Mutating a nanobody against a bacterial S-adenosylmethionine tRNA ribosyltransferase

The target is bacterial S-adenosylmethionine tRNA ribosyltransferase: MAAQNNDTRGSNRDVRTAIMQLLAARGPDKTICPSEAARRVRPDAWRPLLPIVREAAGQLAAAGTIVVQQGDRTVDVADARGPIRLALASGKSQQQNSQDEKPDP

The starting nanobody, numbered sequentially along its chain, is: EVKLVESGGGLVQPGGSLRLSCAASGSIVRFYEMGWYRQTPGKQRDLVADINDEGSTYYGDSVKGRFTISRDNTKNTVYLQMNSLKPEDTAVYYCYGEDYDEHEYWGQGTQVTVSS

All structures and binding effects here are computed estimates that only experiments could confirm.

1. What do E33R and E54Y do to the starting binder, our first reference? E33 forms a salt bridge with target R39 but lies near the like charge of target E36, while E54 hydrogen-bonds to target K30 and T31. Predicted affinity decreases, and the reference stands. The model cannot place the variant confidently. An arginine facing target R39 may be repelled, though either mutation could be responsible.

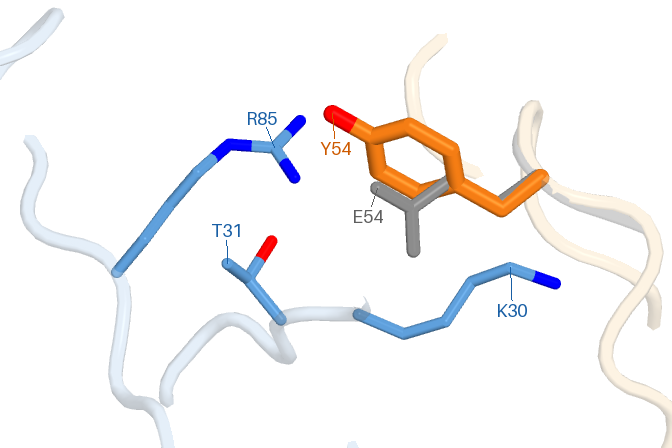
E54Y is overlaid on the reference pose near target K30, T31 and R85, with the old side chain gray, the new one orange and target residues blue. Dashes in these pictures mark polar contacts in a single prediction; the text counts only contacts that most of the models share.

2. How does the binder fare with Y58D and E104Y? Y58 rests against target R40, and E104 pairs with target R39 and R47 while touching W46. By the model, the variant is less likely to bind, so it is dropped. Its pose is uncertain. Tyrosine cannot replace the salt bridges of E104, which is one plausible cost.

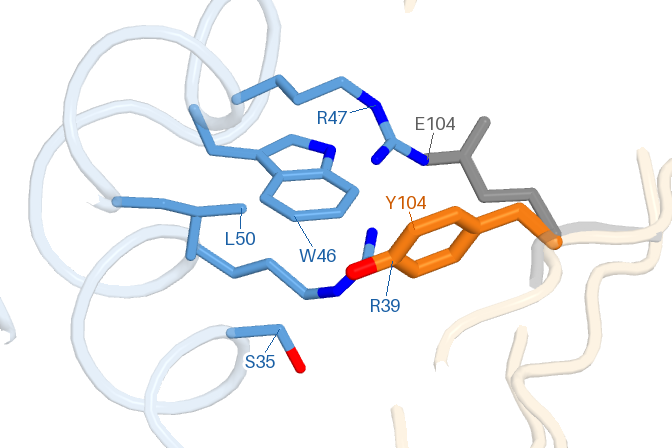
E104Y is overlaid on the reference pose among target S35, R39, W46, R47 and L50.

3. What happens when E33L, Y58D and Y96E come together? E33 sits between target E36 and R39, Y58 lies against target R40, and the binder's Y96 hydrogen-bonds to and leans on target R39. Predicted affinity increases, making this the new reference. L33 packs against target E36 and R39, D58 touches target L22 and pairs with R40, and E96 forms a salt bridge with target R39. Removing one repulsion while adding two charge pairs probably helps, although the binder's D50 now lies near target E36. No mutation can take sole credit.

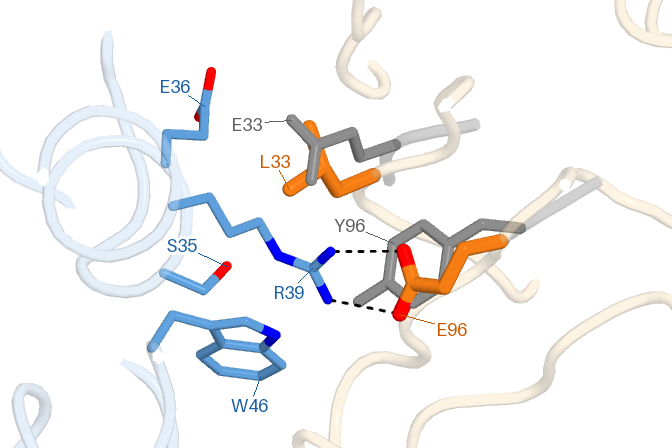
E33L and Y96E are shown with target S35, E36, R39 and W46.

4. What follows from D53Q and E104D? D53 pairs with target R85, while E104 now pairs with target R47 and rests on W46. Predicted affinity decreases, and neither mutation is kept. No reliable pose emerges. Glutamine lacks the charge and aspartate has a shorter reach, so both salt bridges may suffer.

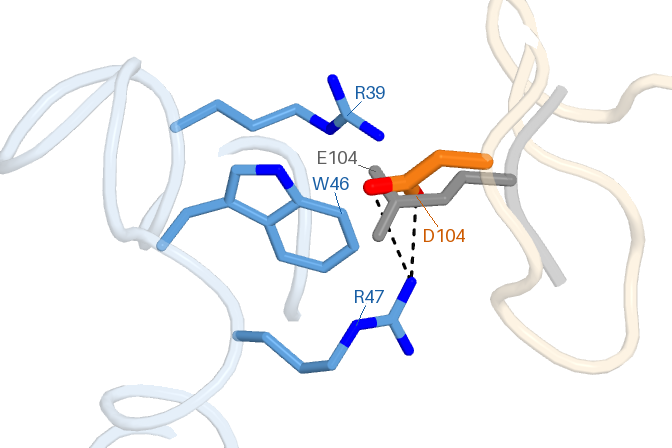
E104D is shown beside target R39, W46 and R47.

5. How do E54Y and E102D affect the reference? E54 hydrogen-bonds to target K30 and T31 and now also pairs with R85, while the backbone of E102 bonds to target R47. The model rates this variant less likely to bind, and the reference stays. Its placement is unresolved. Both variants containing E54Y have fared worse, suggesting that the glutamate matters, though it has never been changed alone.

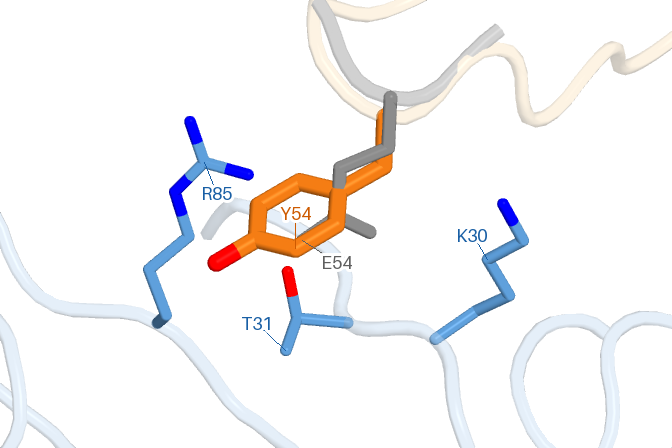
E54Y is overlaid on the reference pose beside target K30, T31 and R85.

6. What is the effect of Y32N with D50I? Y32 touches target C33 and hydrogen-bonds to S35, while D50 sits near the negative charge of target E36. Predicted affinity increases, and both mutations enter the reference. N32 hydrogen-bonds to target R85, and I50 packs against target E36. As in step 3, a nonpolar residue replaces an acid near that glutamate. Relief of repulsion is a likely reason, but N32 may also contribute.

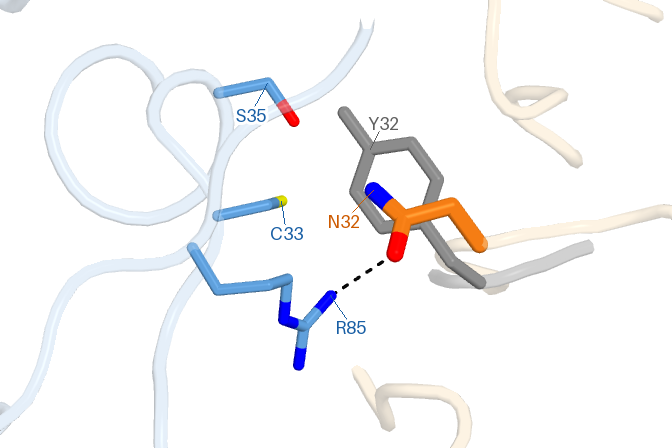
Y32N is shown with target C33, S35 and R85.

7. Where do S56N and D58Y lead? S56 rests against target R26, and D58 touches target L22 while pairing with R40. Predicted affinity decreases sharply, so both are discarded. The model finds no dependable pose. Restoring tyrosine at 58 removes the charge that complements target R40, which may explain part of the drop.

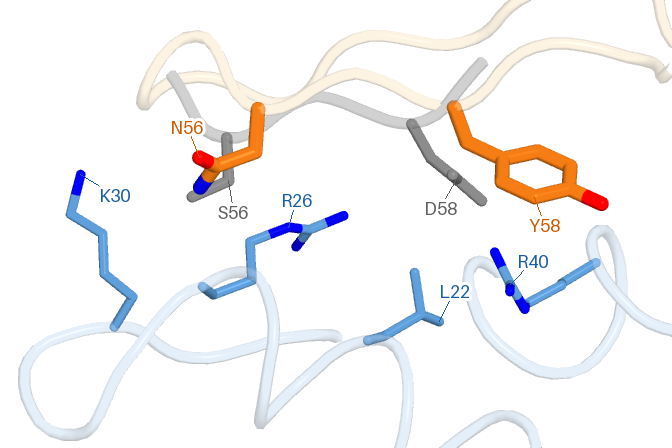
D58Y and S56N are shown with target L22, R26, K30 and R40.

8. What comes of L33Y and Y100T? L33 fits against target E36 and R39, whereas Y100 only grazes target P83. By the model, binding becomes much less likely, and the reference is unchanged. The variant has no clear placement. Since Y100 makes so little contact, crowding by the larger ring at 33 is a reasonable but unproven explanation.

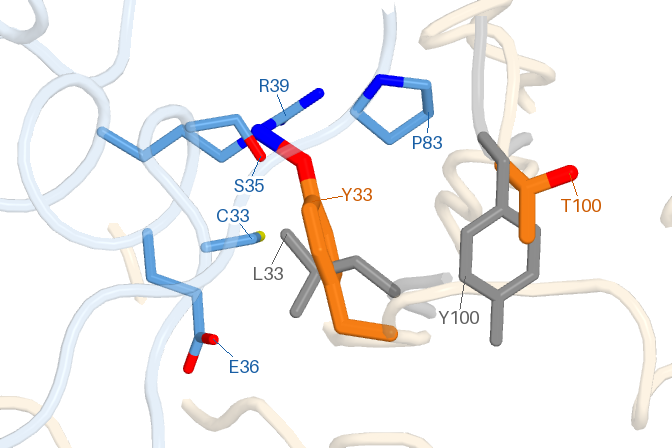
L33Y and Y100T are shown with target C33, S35, E36, R39 and P83.

9. How does the binder respond to L33K, T57P and E98W? L33 contacts target E36 and R39, T57 brushes target R26, and E98 hydrogen-bonds to target S35 and pairs with R39. There is a large decrease in predicted affinity, and none is retained. With the pose uncertain, several causes are possible: lysine brings positive charge toward target R39, tryptophan removes a salt bridge to it, and proline constrains the binder's backbone.

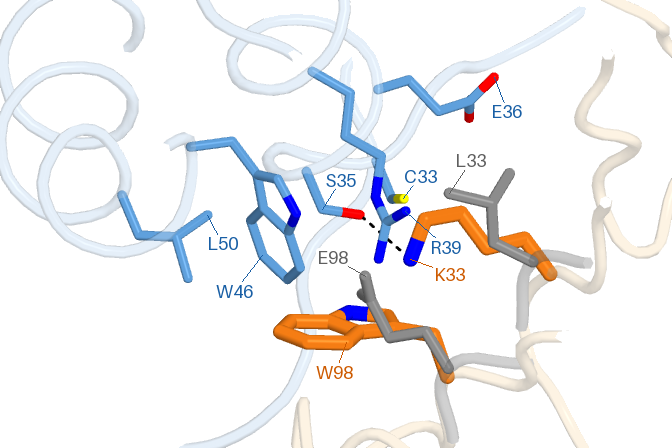
L33K and E98W are shown with target C33, S35, E36, R39, W46 and L50.

10. What do E96Y and E104K change? E96 pairs with target R39, and E104 pairs with target R47 while lying against W46. The variant is far less likely to bind, by the model, and is set aside. It cannot be positioned reliably. Two acids disappear from an arginine-rich surface, and the lysine probably adds repulsion.

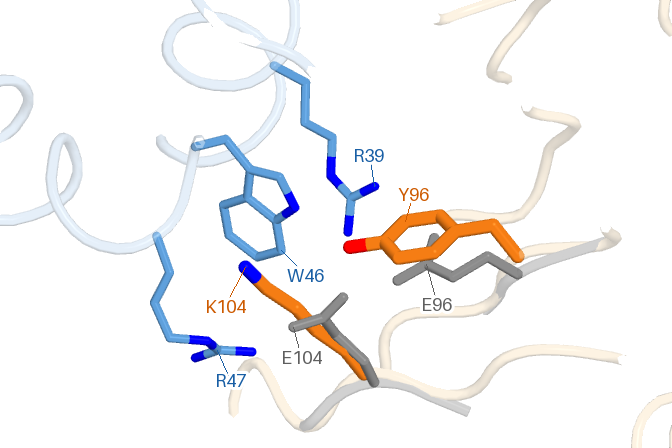
E104K and E96Y are overlaid on the reference pose near target R39, W46 and R47.

11. What results from N32D, D58S and Y100W? N32 hydrogen-bonds to target R85, D58 contacts target L22 and R40, and Y100 skims target P83. Predicted affinity decreases steeply, leaving the reference in place. D32 scarcely reaches target R85, S58 hydrogen-bonds to target R26 instead of pairing with R40, and W100 packs on target P83. The new contacts apparently cannot repay those lost, and an acid near an arginine does not guarantee a salt bridge.

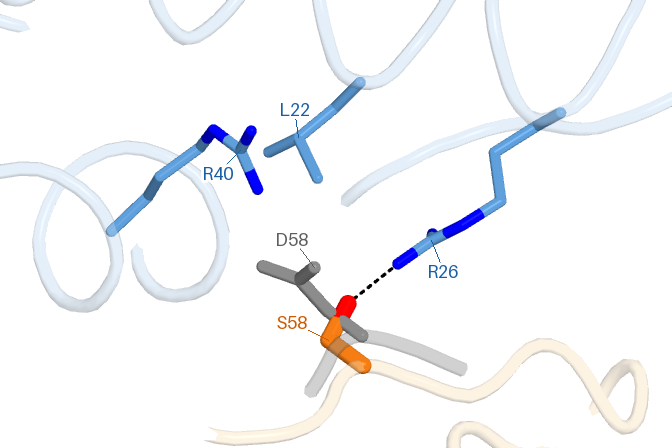
D58S is shown with target L22, R26 and R40.

12. How do D58N and Y100I compare with the reference? D58 has its salt bridge to target R40 and its contact with L22, while Y100 hardly meets target P83. Predicted affinity decreases, so the pair is dropped. N58 still touches target L22 and hydrogen-bonds to R40, and I100 packs against target P83. Because asparagine keeps much the same shape and partners, the missing charge is a likely cause, though Y100I also differs.

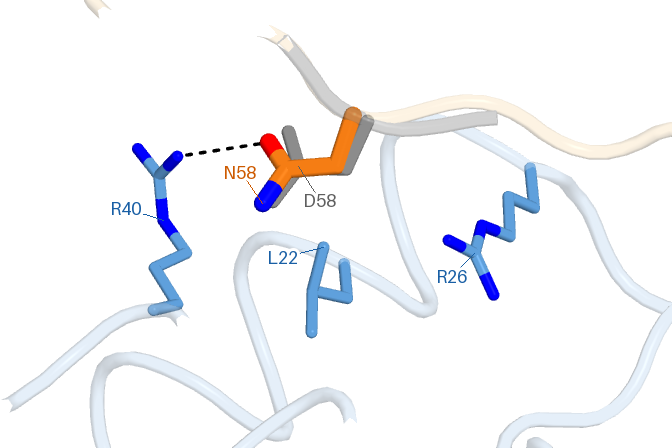
D58N is shown with target L22, R26 and R40.

13. What happens with T57W and E96I? T57 has only a glancing contact with target R26, and E96 forms a salt bridge with target R39. By the model, this variant is more likely to bind, and it becomes the reference. W57 bonds to target R26 through its backbone, while I96 makes little contact with target R39. The binder's E104 switches its salt bridge from target R47 to R39, and its L33 shifts from target R39 toward C33. With E98 and E104 both serving that arginine, an acid at 96 may be dispensable.

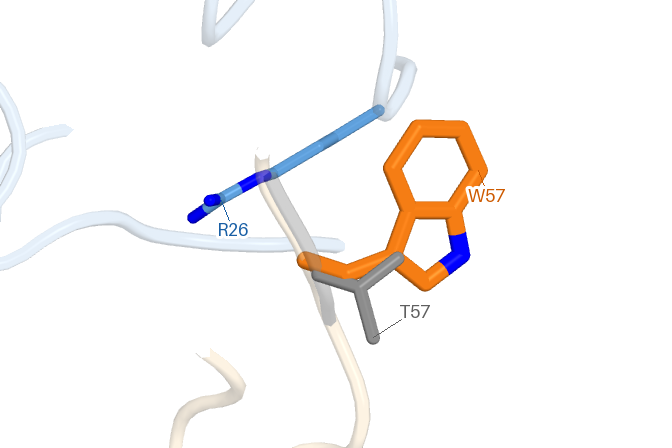
T57W is shown beside target R26.

14. What do I50V and W57T bring? I50 packs against target E36 and R39, and the backbone of W57 bonds to target R26. Predicted affinity increases, and the reference takes both mutations. V50 has no lasting target contact and T57 only brushes target R26, but the binder's L33 returns to target R39. The smaller valine may leave it room, although the contacts do not clearly explain the gain. Tryptophan at 57 is evidently not required.

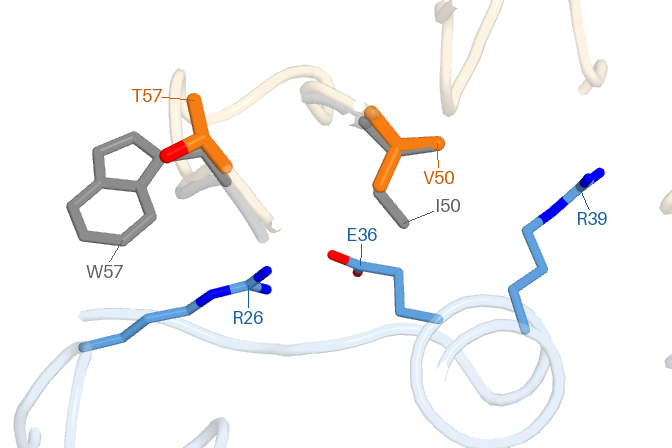
I50V and W57T are shown with target R26, E36 and R39.

15. How does L33D combine with D58N? L33 lies against target E36 and R39, and D58 touches target L22 and pairs with R40. The model finds binding far less likely, and the reference holds. No convincing pose appears. D58N accompanied a smaller decrease in step 12, so returning an acid to the vicinity of target E36 probably adds to the damage.

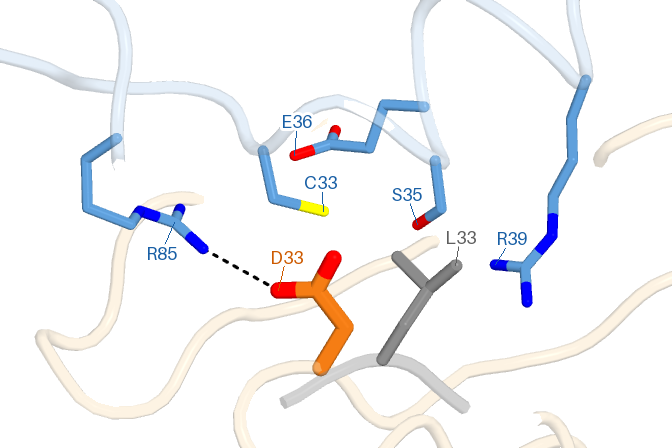
L33D is shown with target C33, S35, E36, R39 and R85.

16. What is the effect of N52W and D101V? N52 hydrogen-bonds to and packs against target E36, while D101 only grazes target P83. Predicted affinity decreases greatly, and neither is carried forward. The pose is undetermined. Tryptophan may be too bulky for the place where asparagine's small amide meets the target's glutamate.

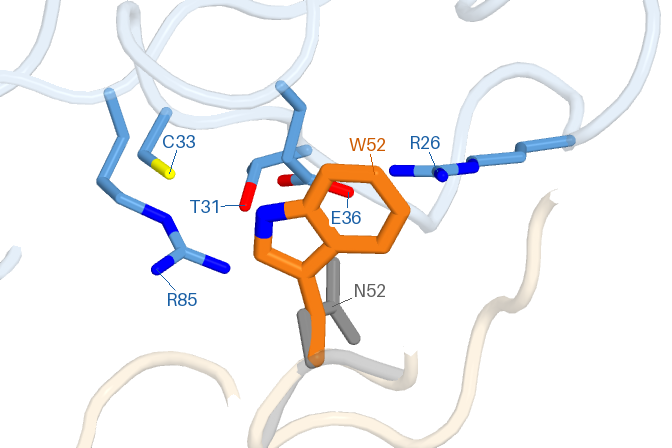
N52W is overlaid on the reference pose among target R26, T31, C33, E36 and R85.

17. What do S56Q and D101A do? S56 rests on target R26, and D101 lies at the fringe of target P83. The result is a decrease in predicted affinity, so the reference remains. Q56 reaches both target R26 and K30, while A101 makes no persistent contact. Nearby, the binder's D53 loses its salt bridge to target R85, and its E54 loses the backbone bond to target K30. The longer glutamine may nudge this CDR2 loop out of position.

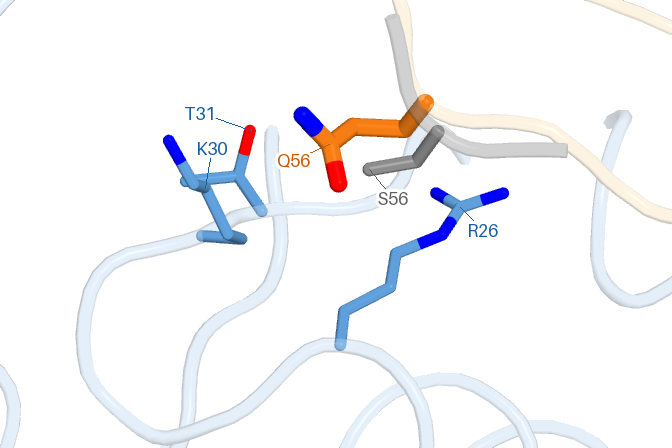
S56Q is shown with target R26, K30 and T31.

18. How does the binder fare with S56T and E102F? S56 contacts target R26, while E102 touches target L50 and bonds to R47 through its backbone. It is less likely to bind, by the model, and the mutations are dropped. T56 still touches target R26, and F102 keeps the backbone bond while packing against target P34, S35, W46 and L50. These richer contacts do not explain the decrease. Losing negative charge near target R47, or branching at 56, may outweigh them.

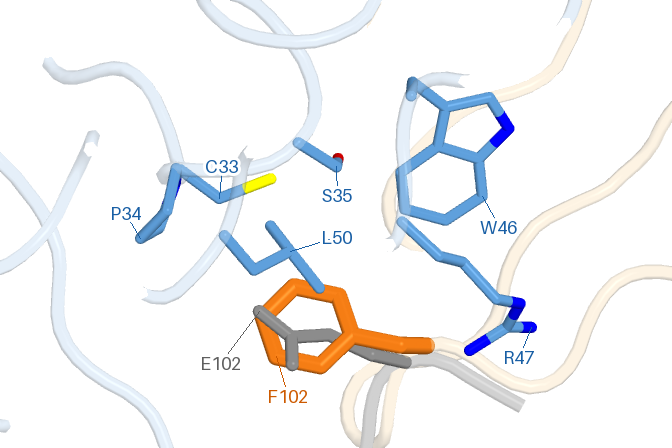
E102F is shown with target C33, P34, S35, W46, R47 and L50.

19. What follows from N52L and D58Y? N52 hydrogen-bonds to target E36, and D58 pairs with target R40 beside L22. Predicted affinity decreases sharply, and the reference is kept. The model cannot settle on a pose. Leucine cannot make that hydrogen bond, nor tyrosine that salt bridge, so both losses probably count.

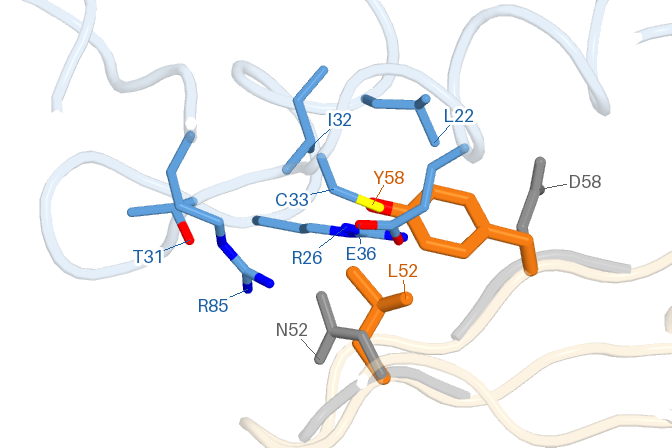
D58Y and N52L are overlaid on the reference pose with target L22, R26, T31, I32, C33, E36 and R85.

The best design overall is the reference from step 14, which carries Y32N, E33L, D50V, Y58D and Y96I. Its modelled interface is confident, and it is predicted to be far more likely to bind than the starting nanobody.

Its sequence is: EVKLVESGGGLVQPGGSLRLSCAASGSIVRFNLMGWYRQTPGKQRDLVAVINDEGSTDYGDSVKGRFTISRDNTKNTVYLQMNSLKPEDTAVYYCIGEDYDEHEYWGQGTQVTVSS

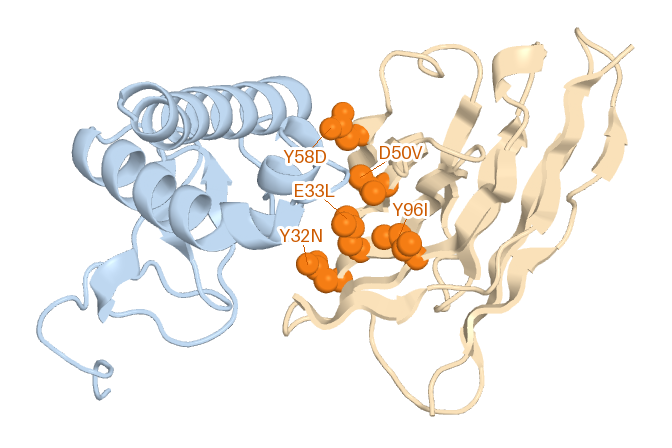
The final complex is shown with the target pale blue, the binder pale orange and the side chains that differ from the start as orange spheres.

The predictions favor a binder that meets this target's arginines with well-placed acids: D58 for target R40, D53 and E54 for target R85, and E98 and E104 for target R39. Near target E36 they favor uncharged residues, with leucine at 33, a small nonpolar side chain at 50 and a hydrogen-bonding asparagine at 52. The binder's N32 adds a hydrogen bond to target R85, its small S56 rests on target R26, and its E102 meets target R47 and L50. Its framework residues Y37, Q44 and L47, which no step alters, cover target R39, P43 and D44.

The predictions disfavor charge or an aromatic ring at binder position 33, larger residues at 52 or 56, and losing the acids at 54, 58 or 104. Not every acid is needed, since isoleucine serves at 96, and extra packing at 100 or 102 brings no net gain in the combinations tried. Because every step changes several residues, these preferences are inferences from the pattern across variants.